Scientist: A glutamine stands out at this site, in a loop where the antibody's heavy and light chains both reach it. The target is the protein component of ribonuclease P from Bacteroidota, and the binder is an Fv.

Target: MSVLKYTFPKEERLKSRKKLQELFSSGKRIYAGPLKLLYVSEPAQAGFVKCGVGANGRYFKKAVDRNRIKRLLREAYRLQQHSLKEHALKQSTNLSVFLLFTGKELPDYGSIYESVEIALQKLLKQLNEVAV

Starting binder: VH: QVQLVQSGAEVKKPGASVKVSCKASGYTFFKPMINWMRQAPGQGLEWMGWIHLGFRKTTYADKFQGRVTFTLDTSISTAYMELSRLRSDDTAVYYCARGDFDLGGGAFAYWGQGTLVTVSS VL: DVVMTQSPLSLPVTLGQPASISCRSSQSLVSIYGYNFLHWYLQKPGQSPQLLIYLASYRYSGVPDRFSGSGSGTDFTLKISRVEAEDVGVYYCMQNLQDPVTFGQGTKLEIK

Predicted starting complex, target first:
């Protein structure tokens, strides 16, 4: 799919309160260091991915710190999203994904980038293992 | 490479049921969805629903809800469509179809050869 | 439901001449990624439908380059640059952005 862009526009961000509730109550979990990835998937003819990000409010009381972590997560996701979008489109799957930073200290971008990479690789492996 | 082979033509009386099979060969049965369509004589194509192989979930077009059932037997790479309480206006060619593994967007790249179901008294 | 409307419904064409088929949808077929979930099929006499164009403008493998698709949103066009005898049949547009999947009424192409 040569037309996929490196953008992460508003429409691709997971904002639905209902979907977030489902995701945190019954979504599947993937762990990559201080990163927790939650997801739910469902069949759809026109597959897409929506991705949300967050930081643990228990460890980061200041909004500026949480917003910094979210910005790092979004940027890391934005640069690594293409294989997941391609999977959703080709496999007729809607994916709702949430990237939660669970570490206790402010991360640097390099460590966030690596954790997102590992989490997405693990997610793709699980999605490709669905039996017929 | 990819081939969908359907069961043979059927003649049924009103009120009966019919079960059409769709057997996949090659790697196509690992594609996520089988779609079912029908085409009455001289008419256009009508979507009946899909079954998603990975999720084991179905969706039926409203017109067929309550009369149609899609099932799978993965051990023989076969999908089934069963339509009950047949009426004469169910006379049609029934098709299974699916996408190509390498395409995006779920367009129906592979179609079965069709199964004529005739409903007459 | 998304209503798909084709025109013309009958298309007599002289061999070697161009042909053009319009498909209009009652709702936009653009996904959040910018793809148009509109596909074109040809059903030759006595055969199953075969895929020609997917996602509005991509030619499926093995389809001759005289077939092209264009359009976006709600208005789509299939063009055949030079009609050949093997192009006879009924052409359908289909959307699968939203369930239920819906087809246009069909355009019967014939050689006059």
């Amino acid at each position: 799919m040569s037309v996929l862009k490196y953008t992460f526009p508003k429409e691709e961000r997971l904002k639905s309160r209902k979907k977030l509730q489902e995701l945190f109550s019954s979504g599947k979990r993937i762990y990559a260091g201080p990163l927790k990835l939650l997801y739910v998937s469902e069949p759809a003819q026109a597959g897409f991915v929506k991705c949300g990000v967050g930081a643990n409010g228990r460890y980061f009381k200041k909004a500026v710190d949480r917003n910094r972590i979210k910005r790092l997560l979004r940027e890391a996701y934005r640069l690594q999203q293409h294989s997941l979008k391609e999977h959703a489109l080709k496999q007729s799957t809607n994916l709702s994904v949430f990237l939660l930073f669970t570490g206790k200290e402010l991360p640097d971008y390099g460590s966030i980038y690596e954790s997102v990479e590992i989490a997405l690789q693990k997610l793709l492996k699980q999605l490709n293992e669905v039996a017929v | 490479q990819v081939q969908l082979v359907q069961s043979g033509a059927e003649v049924k009386k009103p009120g009966a049921s019919v079960k059409v099979s769709c057997k996949a060969s090659g790697y196509t049965f690992f594609k996520p969805m089988i779609n079912w369509m029908r085409q009455a004589p001289g008419q256009g194509l009508e979507w009946m629903g899909w079954i998603h192989l990975g999720f084991r979930k179905t969706t039926y077009a409203d017109k067929f809800q309550g009369r149609v059932t899609f099932t799978l037997d993965t051990s023989i790479s076969t999908a089934y469509m069963e339509l009950s309480r047949l009426r004469s206006d169910d006379t049609a060619v029934y098709y299974c179809a699916r996408g190509d593994f390498d395409l995006g967007g779920g367009a129906f790249a592979y179609w079965g050869q069709g199964t004529l179901v005739t409903v007459s008294s | 439901d998304v209503v798909m409307t084709q025109s013309p419904l009958s298309l007599p064409v002289t061999l070697g001449q161009p042909a053009s088929i319009s498909c209009r949808s009652s709702q936009s077929l653009v996904s959040i990624y910018g793809y148009n979930f509109l596909h074109w099929y040809l059903q030759k006499p006595g055969q199953s439908p075969q895929l020609l164009i997917y996602l509005a403008s991509y030619r499926y493998s093995g389809v001759p380059d005289r077939f092209s698709g264009s359009g976006s949103g709600t208005d789509f066009t299939l063009k055949i640059s030079r009609v050949e005898a093997e192009d006879v049949g009924v052409y359908y547009c289909m959307q699968n952005l939203q369930d239920p999947v819906t087809f246009g009424q069909g355009t019967k192409l014939e050689i006059k």

Colleague: That is target Q45, numbering sequentially along each chain rather than by an antibody convention. It hydrogen bonds to heavy N35 and lies against heavy M33, heavy W50, light N96 and light V101. Every structure and binding outcome we discuss is computed, not measured.

Scientist: Can you tell me whether heavy K57L with light Y33S improves affinity?

Colleague: No, predicted affinity drops sharply. In the parent sequence, meaning the best design so far, heavy K57 in CDR-H2 rests on target P43. Light Y33 in CDR-L1 lies against target E12, F48 and K85 and hydrogen bonds to the V49 backbone. Serine is probably too short to do that, but the variant has no reliable pose and either substitution could be responsible.

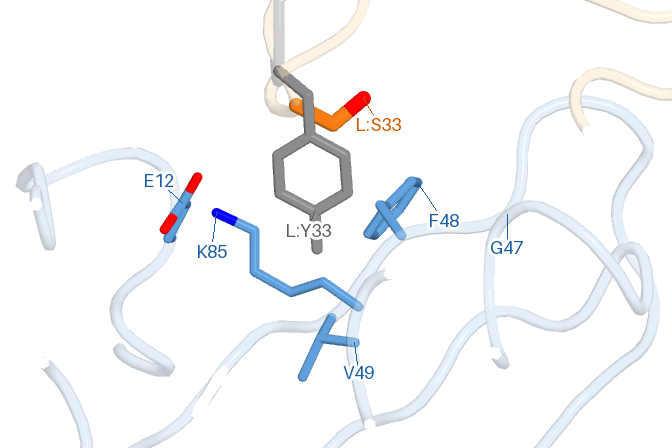
Light Y33S near target E12, F48, V49 and K85, with the old side chain gray, the new one orange and target residues blue. Here and below, any dashes link polar atoms that lie close in one sampled model; the text goes by what most predictions agree on, which may be fewer bonds.

Scientist: Is binding better after heavy N35P and heavy H52R, or not?

Colleague: It's predicted to be far worse. Heavy N35 in CDR-H1 supplies that hydrogen bond to target Q45, and heavy H52 in CDR-H2 touches target P43. The variant cannot be placed with confidence. Proline lacks the side-chain amide and arginine may crowd the loop, though both explanations are inferences.

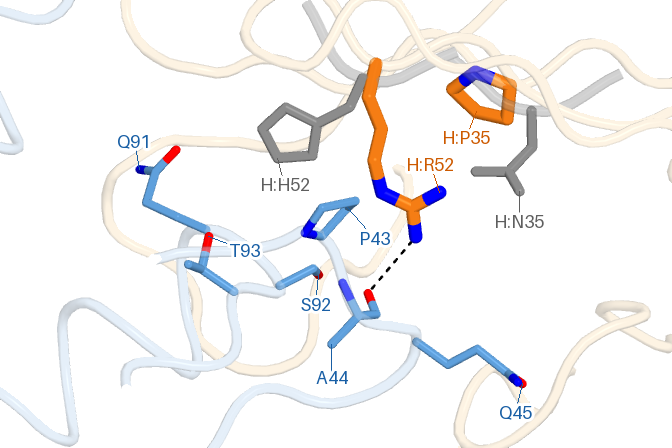
Heavy H52R and N35P beside target P43, Q45 and S92.

Scientist: What is the impact of light Y33A with light V101I on binding strength?

Colleague: Predicted strength decreases. Alanine removes the ring and hydroxyl of light Y33, while isoleucine adds bulk where light V101 in CDR-L3 meets target Q45. With no dependable pose, the new contacts are unknown.

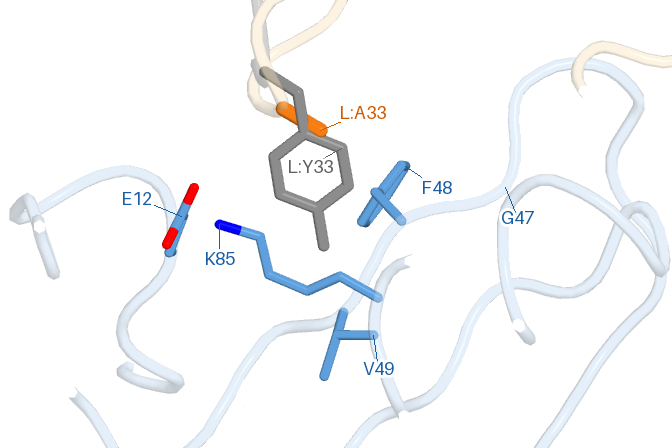
Light Y33A beside target E12, F48, V49 and K85.

Scientist: Weaker or stronger: the binder with heavy F29L?

Colleague: Neither, as modelled. Neither side chain at this CDR-H1 position keeps steady contact with the target, which probably explains the indifference. The parent sequence stays as it is.

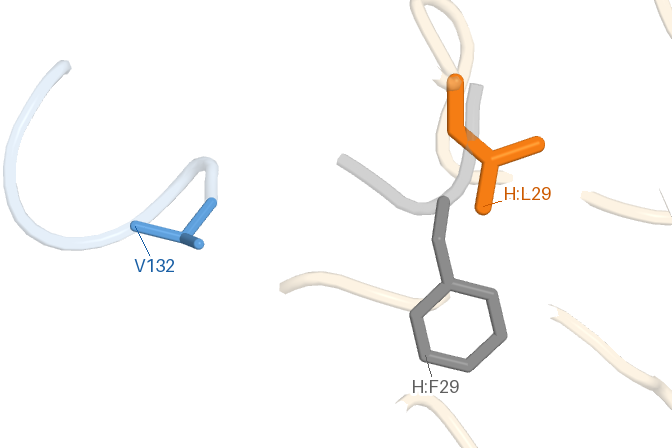
Heavy F29L with target V132.

Scientist: Does light Y33K with light L55M improve affinity?

Colleague: No, computed affinity falls steeply, and no trustworthy pose emerges. Light L55 in CDR-L2 only grazes target M1 in the parent sequence. Lysine at light 33 would replace an aromatic ring with a positive charge near target K85, a plausible cost that this pair cannot isolate.

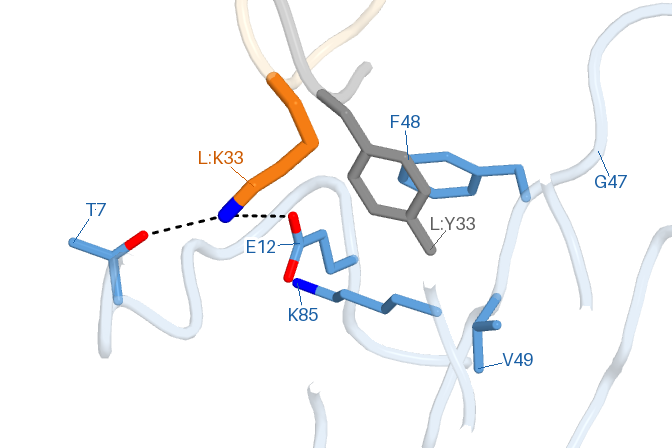
Light Y33K among target E12, F48, V49 and K85.

Scientist: Is binding better after heavy D102E, or not?

Colleague: Not better; the prediction is about unchanged. Both acids at this CDR-H3 position just brush target K90, so the extra length seems to buy no firm salt bridge. The aspartate stays.

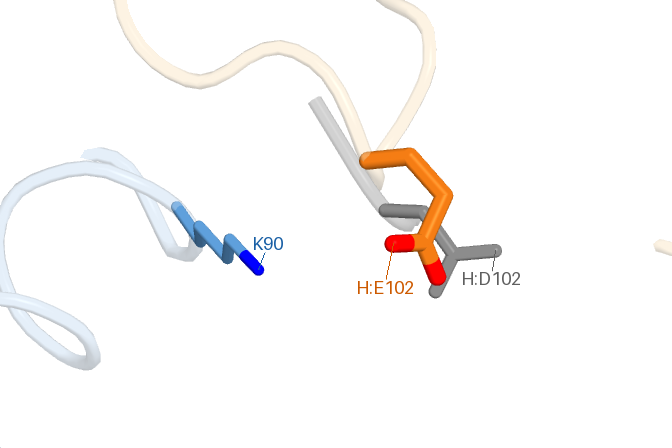
Heavy D102E near target K90.

Scientist: Identify the impact of heavy G104L on binding strength.

Colleague: Predicted strength increases, and this becomes the parent sequence. The CDR-H3 glycine only skims target M1, L89 and K90, whereas leucine settles against L89 and K90. A nonpolar side chain should suit another leucine and the hydrocarbon stem of a lysine. Heavy G105 also gains a backbone-to-backbone hydrogen bond with target L89, and light Y33 reaches target L4, while light Y35 leaves target M1.

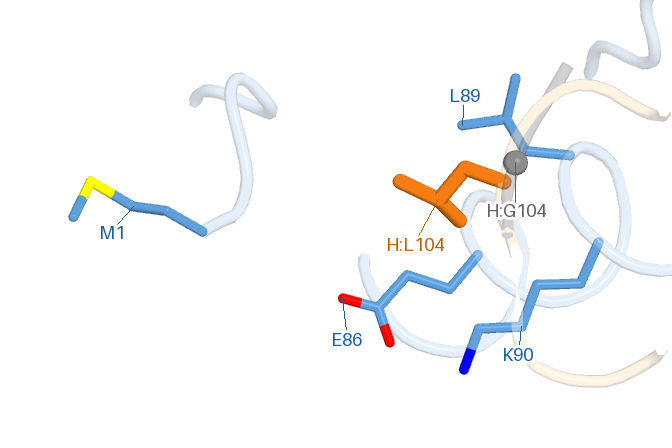
Heavy G104L with target M1, E86, L89 and K90.

Scientist: Weaker or stronger with heavy F30N?

Colleague: Neither, by prediction. In the current parent sequence this CDR-H1 phenylalanine hardly reaches target A131. Asparagine lies against target V132, but contact at the very end of the chain apparently adds little, and the substitution is not kept.

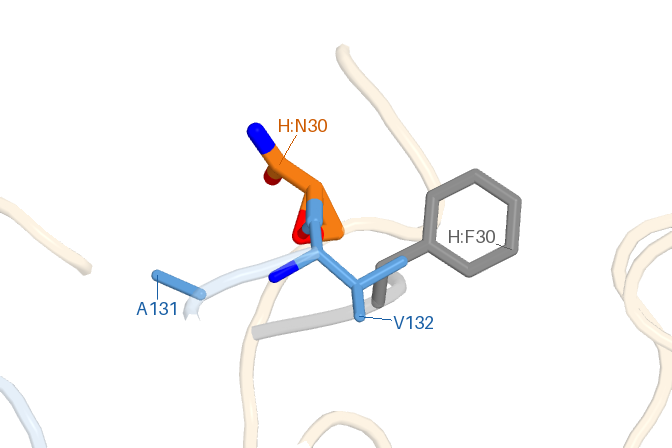
Heavy F30N near target A131 and V132.

Scientist: Tell me whether heavy F30L with light Y33L improves affinity.

Colleague: No, expected affinity drops. Heavy L30 has no lasting target contact. Light L33 still meets target F48, K85 and L89, but loses L4, E12 and the V49 hydrogen bond. Elsewhere, light I32 gains target K50 and light Y35 gains target L4, while heavy M33 loses target P43. Leucine seems to replace only part of what tyrosine does, although the trial changes both positions.

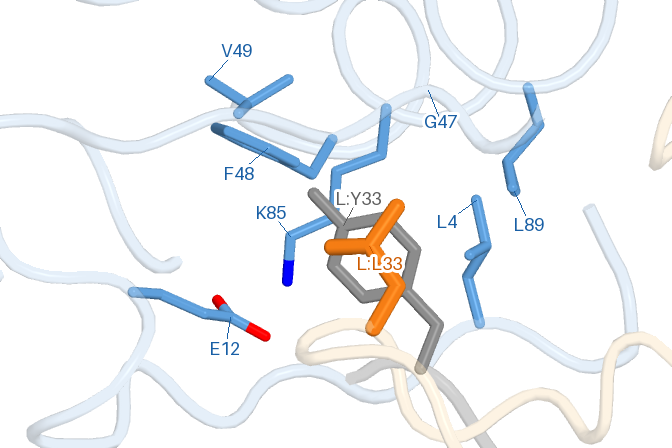
Light Y33L among target L4, E12, F48, V49, K85 and L89.

Scientist: Is binding better after light V101T, or not?

Colleague: Not better; it is modelled as about the same. Threonine turns valine's packing against target Q45 into a hydrogen bond, and heavy H52 gains one to the target S92 backbone. The cost of taking a hydroxyl out of water may offset the benefit. Valine stays.

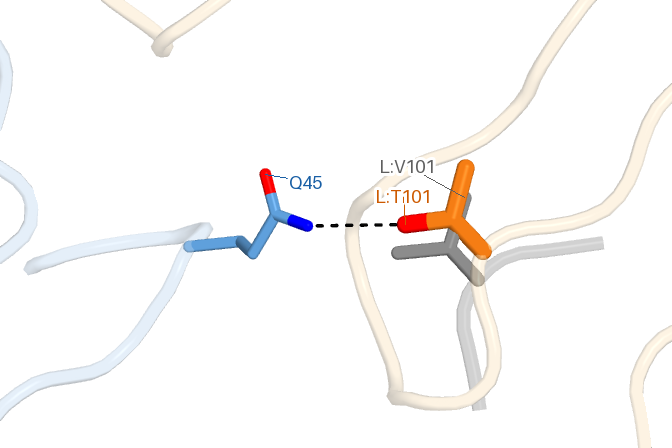
Light V101T beside target Q45.

Scientist: How do heavy D102L and light Y33G together affect binding strength?

Colleague: Predicted strength decreases greatly. Heavy L102 grazes target K90 just as aspartate does. Light G33 gives up the tyrosine's packing and hydrogen bond, leaving a faint touch on target E12. Heavy G105 loses its bond to target L89, and light Y35 no longer rests on target V3. Heavy K31 gains packing and a hydrogen bond at target K90, which seems too little to make up for the missing ring and the other losses.

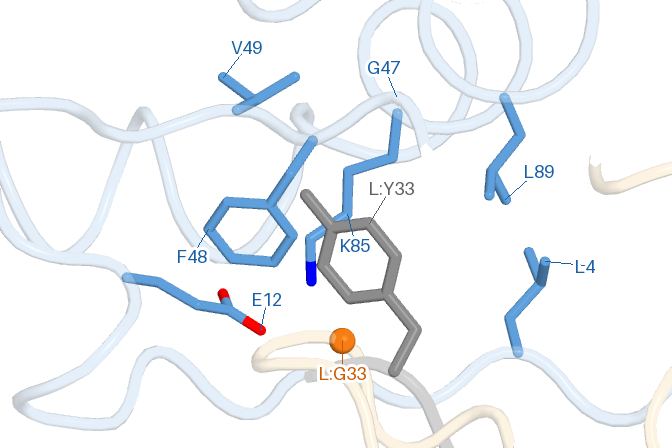
Light Y33G with target L4, E12, F48, V49, K85 and L89.

Scientist: Weaker or stronger with light Y33R alone?

Colleague: Much weaker in the prediction, and here the loss belongs to this position alone. The tyrosine spans target L4, E12, F48, K85 and L89 and bonds to V49, while the arginine variant finds no convincing pose. A flexible, charged chain probably suits this partly nonpolar pocket poorly, even with target E12 nearby.

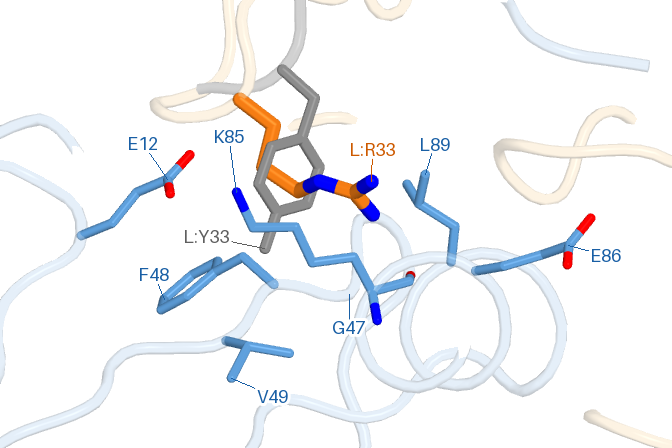
Light Y33R among target E12, F48, K85, E86 and L89.

Scientist: Does affinity improve with light Y33Q and light Y35W?

Colleague: No, modelled affinity drops. Light Q33 keeps target E12, F48, K85 and the V49 hydrogen bond, but misses L4 and L89. Light W35, also in CDR-L1, keeps target L89 but loses the tyrosine's packing on target V3 and its bond to that backbone. Either loss could matter.

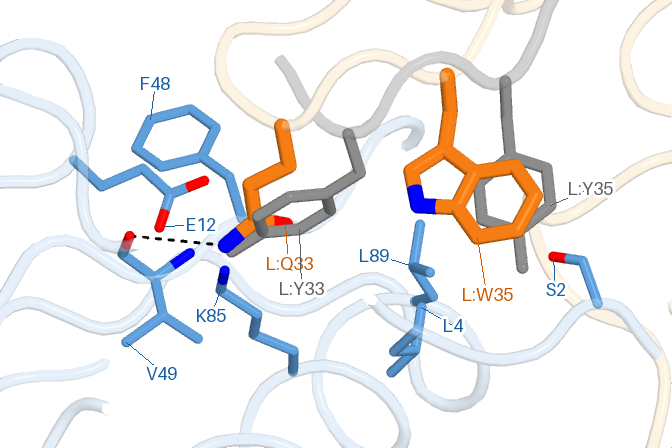
Light Y33Q and Y35W with target L4, E12, F48, V49, K85 and L89.

Scientist: Is binding better after heavy L103Y and light Y33W, or not?

Colleague: It's computed to be worse. Heavy 103 in CDR-H3 stays marginal, brushing target L89 and K90 as leucine, and M1 and K90 as tyrosine. Light W33 packs broadly, adding target V49 and A88, and hydrogen bonds to E12, but loses L4 and the V49 backbone bond. Tyrosine's particular fit may matter more than a larger ring, though the heavy substitution could contribute.

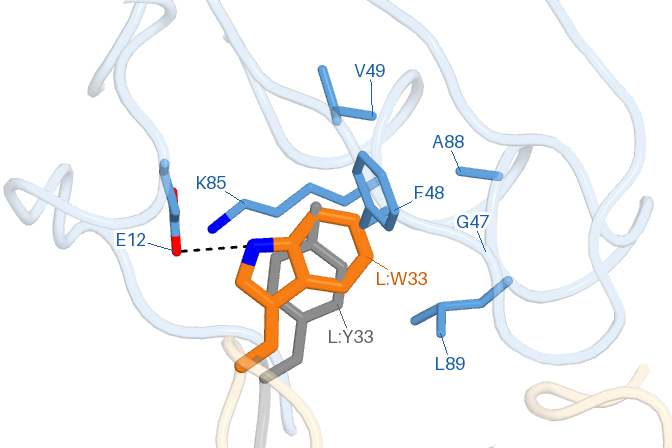
Light Y33W among target E12, F48, V49, K85, A88 and L89.

Scientist: Identify the impact of heavy F55N with light Y35K.

Colleague: Expected binding strength decreases. Heavy F55 in CDR-H2 covers target S41, E42, P43 and T93, while asparagine scarcely reaches P43. Light K35 keeps its packing on target V3 but loses the backbone bond and L89, and light F37 also parts from target L89. Reduced packing on either side could explain it.

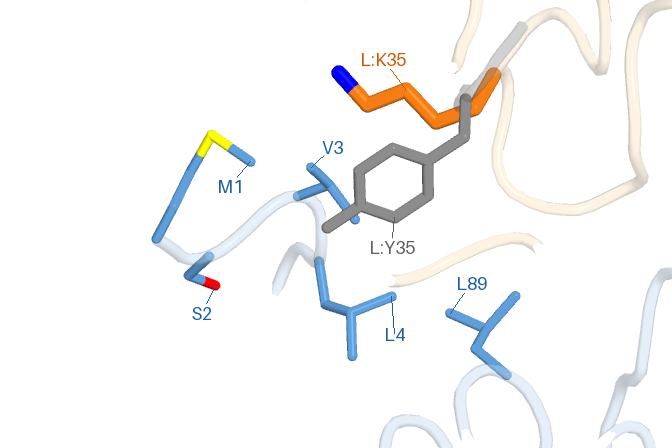
Light Y35K near target V3, L4 and L89.

Scientist: Weaker or stronger: the binder with light S31N and light Y35L?

Colleague: Stronger, as predicted, and both enter the parent sequence. Light S31 in CDR-L1 has no stable contact, and asparagine just reaches target L89. Light L35 holds target V3 and L89 without the tyrosine's backbone bond. Heavy L104 gains target V3 and E86, and heavy H52 bonds to the target S92 backbone, though heavy M33 loses target P43. A compact hydrophobic side chain may let neighbouring loops settle closer, but neither substitution is tested alone.

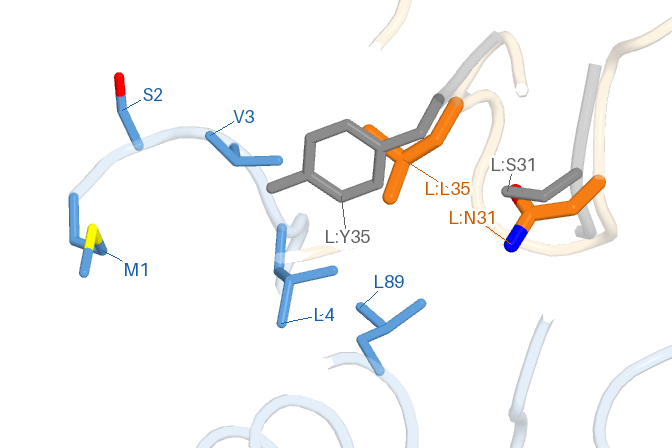
Light Y35L and S31N near target V3, L4 and L89.

Scientist: Can you tell me whether heavy P32G with heavy G106N improves affinity?

Colleague: Yes, predicted affinity improves, and both are carried forward. Heavy G106 in CDR-H3 only skims target Q45 and L89, whereas asparagine hydrogen bonds to Q45 and S92. Heavy P32 in CDR-H1 rests on target Q91, which glycine hardly touches. Heavy M33 regains target P43, and heavy L104 loses target V3. An amide bridging two target loops is an attractive explanation, but added flexibility from glycine may also help.

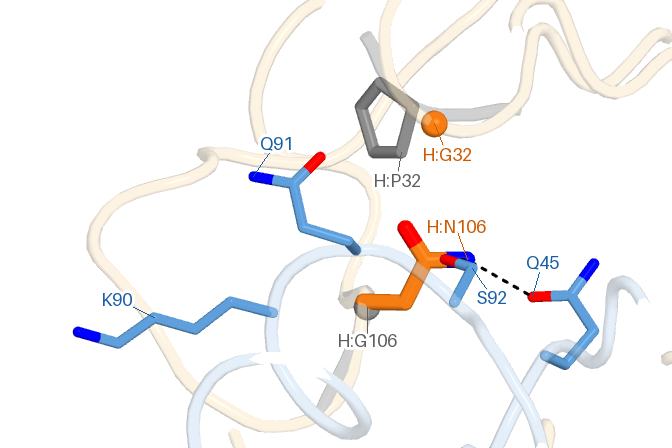
Heavy G106N and P32G with target Q45, K90, Q91 and S92.

Scientist: Which design ranks best overall?

Colleague: The one carrying heavy P32G, G104L and G106N with light S31N and Y35L. It is predicted to bind far better than the start, with a confidently modelled interface.

Its sequence: VH: QVQLVQSGAEVKKPGASVKVSCKASGYTFFKGMINWMRQAPGQGLEWMGWIHLGFRKTTYADKFQGRVTFTLDTSISTAYMELSRLRSDDTAVYYCARGDFDLLGNAFAYWGQGTLVTVSS VL: DVVMTQSPLSLPVTLGQPASISCRSSQSLVNIYGLNFLHWYLQKPGQSPQLLIYLASYRYSGVPDRFSGSGSGTDFTLKISRVEAEDVGVYYCMQNLQDPVTFGQGTKLEIK

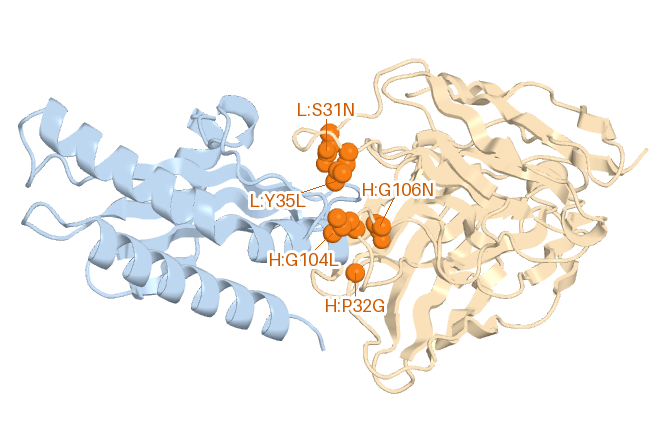
The whole final complex, with the target pale blue, the binder pale orange and side chains that differ from the start as orange spheres.

Scientist: What does this target want from a binder?

Colleague: The predictions favor tyrosine at light 33, packed among target L4, E12, F48, K85 and L89 and bonded to the V49 backbone. They favor hydrophobic cover for target L89, most clearly leucine at heavy 104, and also leucine at light 35 when paired with light N31.

In the best model, target Q45 meets amides at heavy 35 and 106, the latter introduced alongside heavy G32, and is enclosed by heavy M33 and W50 and light N96 and V101. The strand around target P43 is covered by the rings of heavy W50, H52 and F55, although their separate contributions are untested.

The predictions argue against replacing light Y33, since every variant doing so fares worse, whether the replacement is small, charged, polar, aliphatic or larger. Paired trials also caution against heavy N35P with H52R, and heavy F55N with light Y35K. Single substitutions at the fringe, at heavy 29, 30 and 102, leave predicted binding about where it is.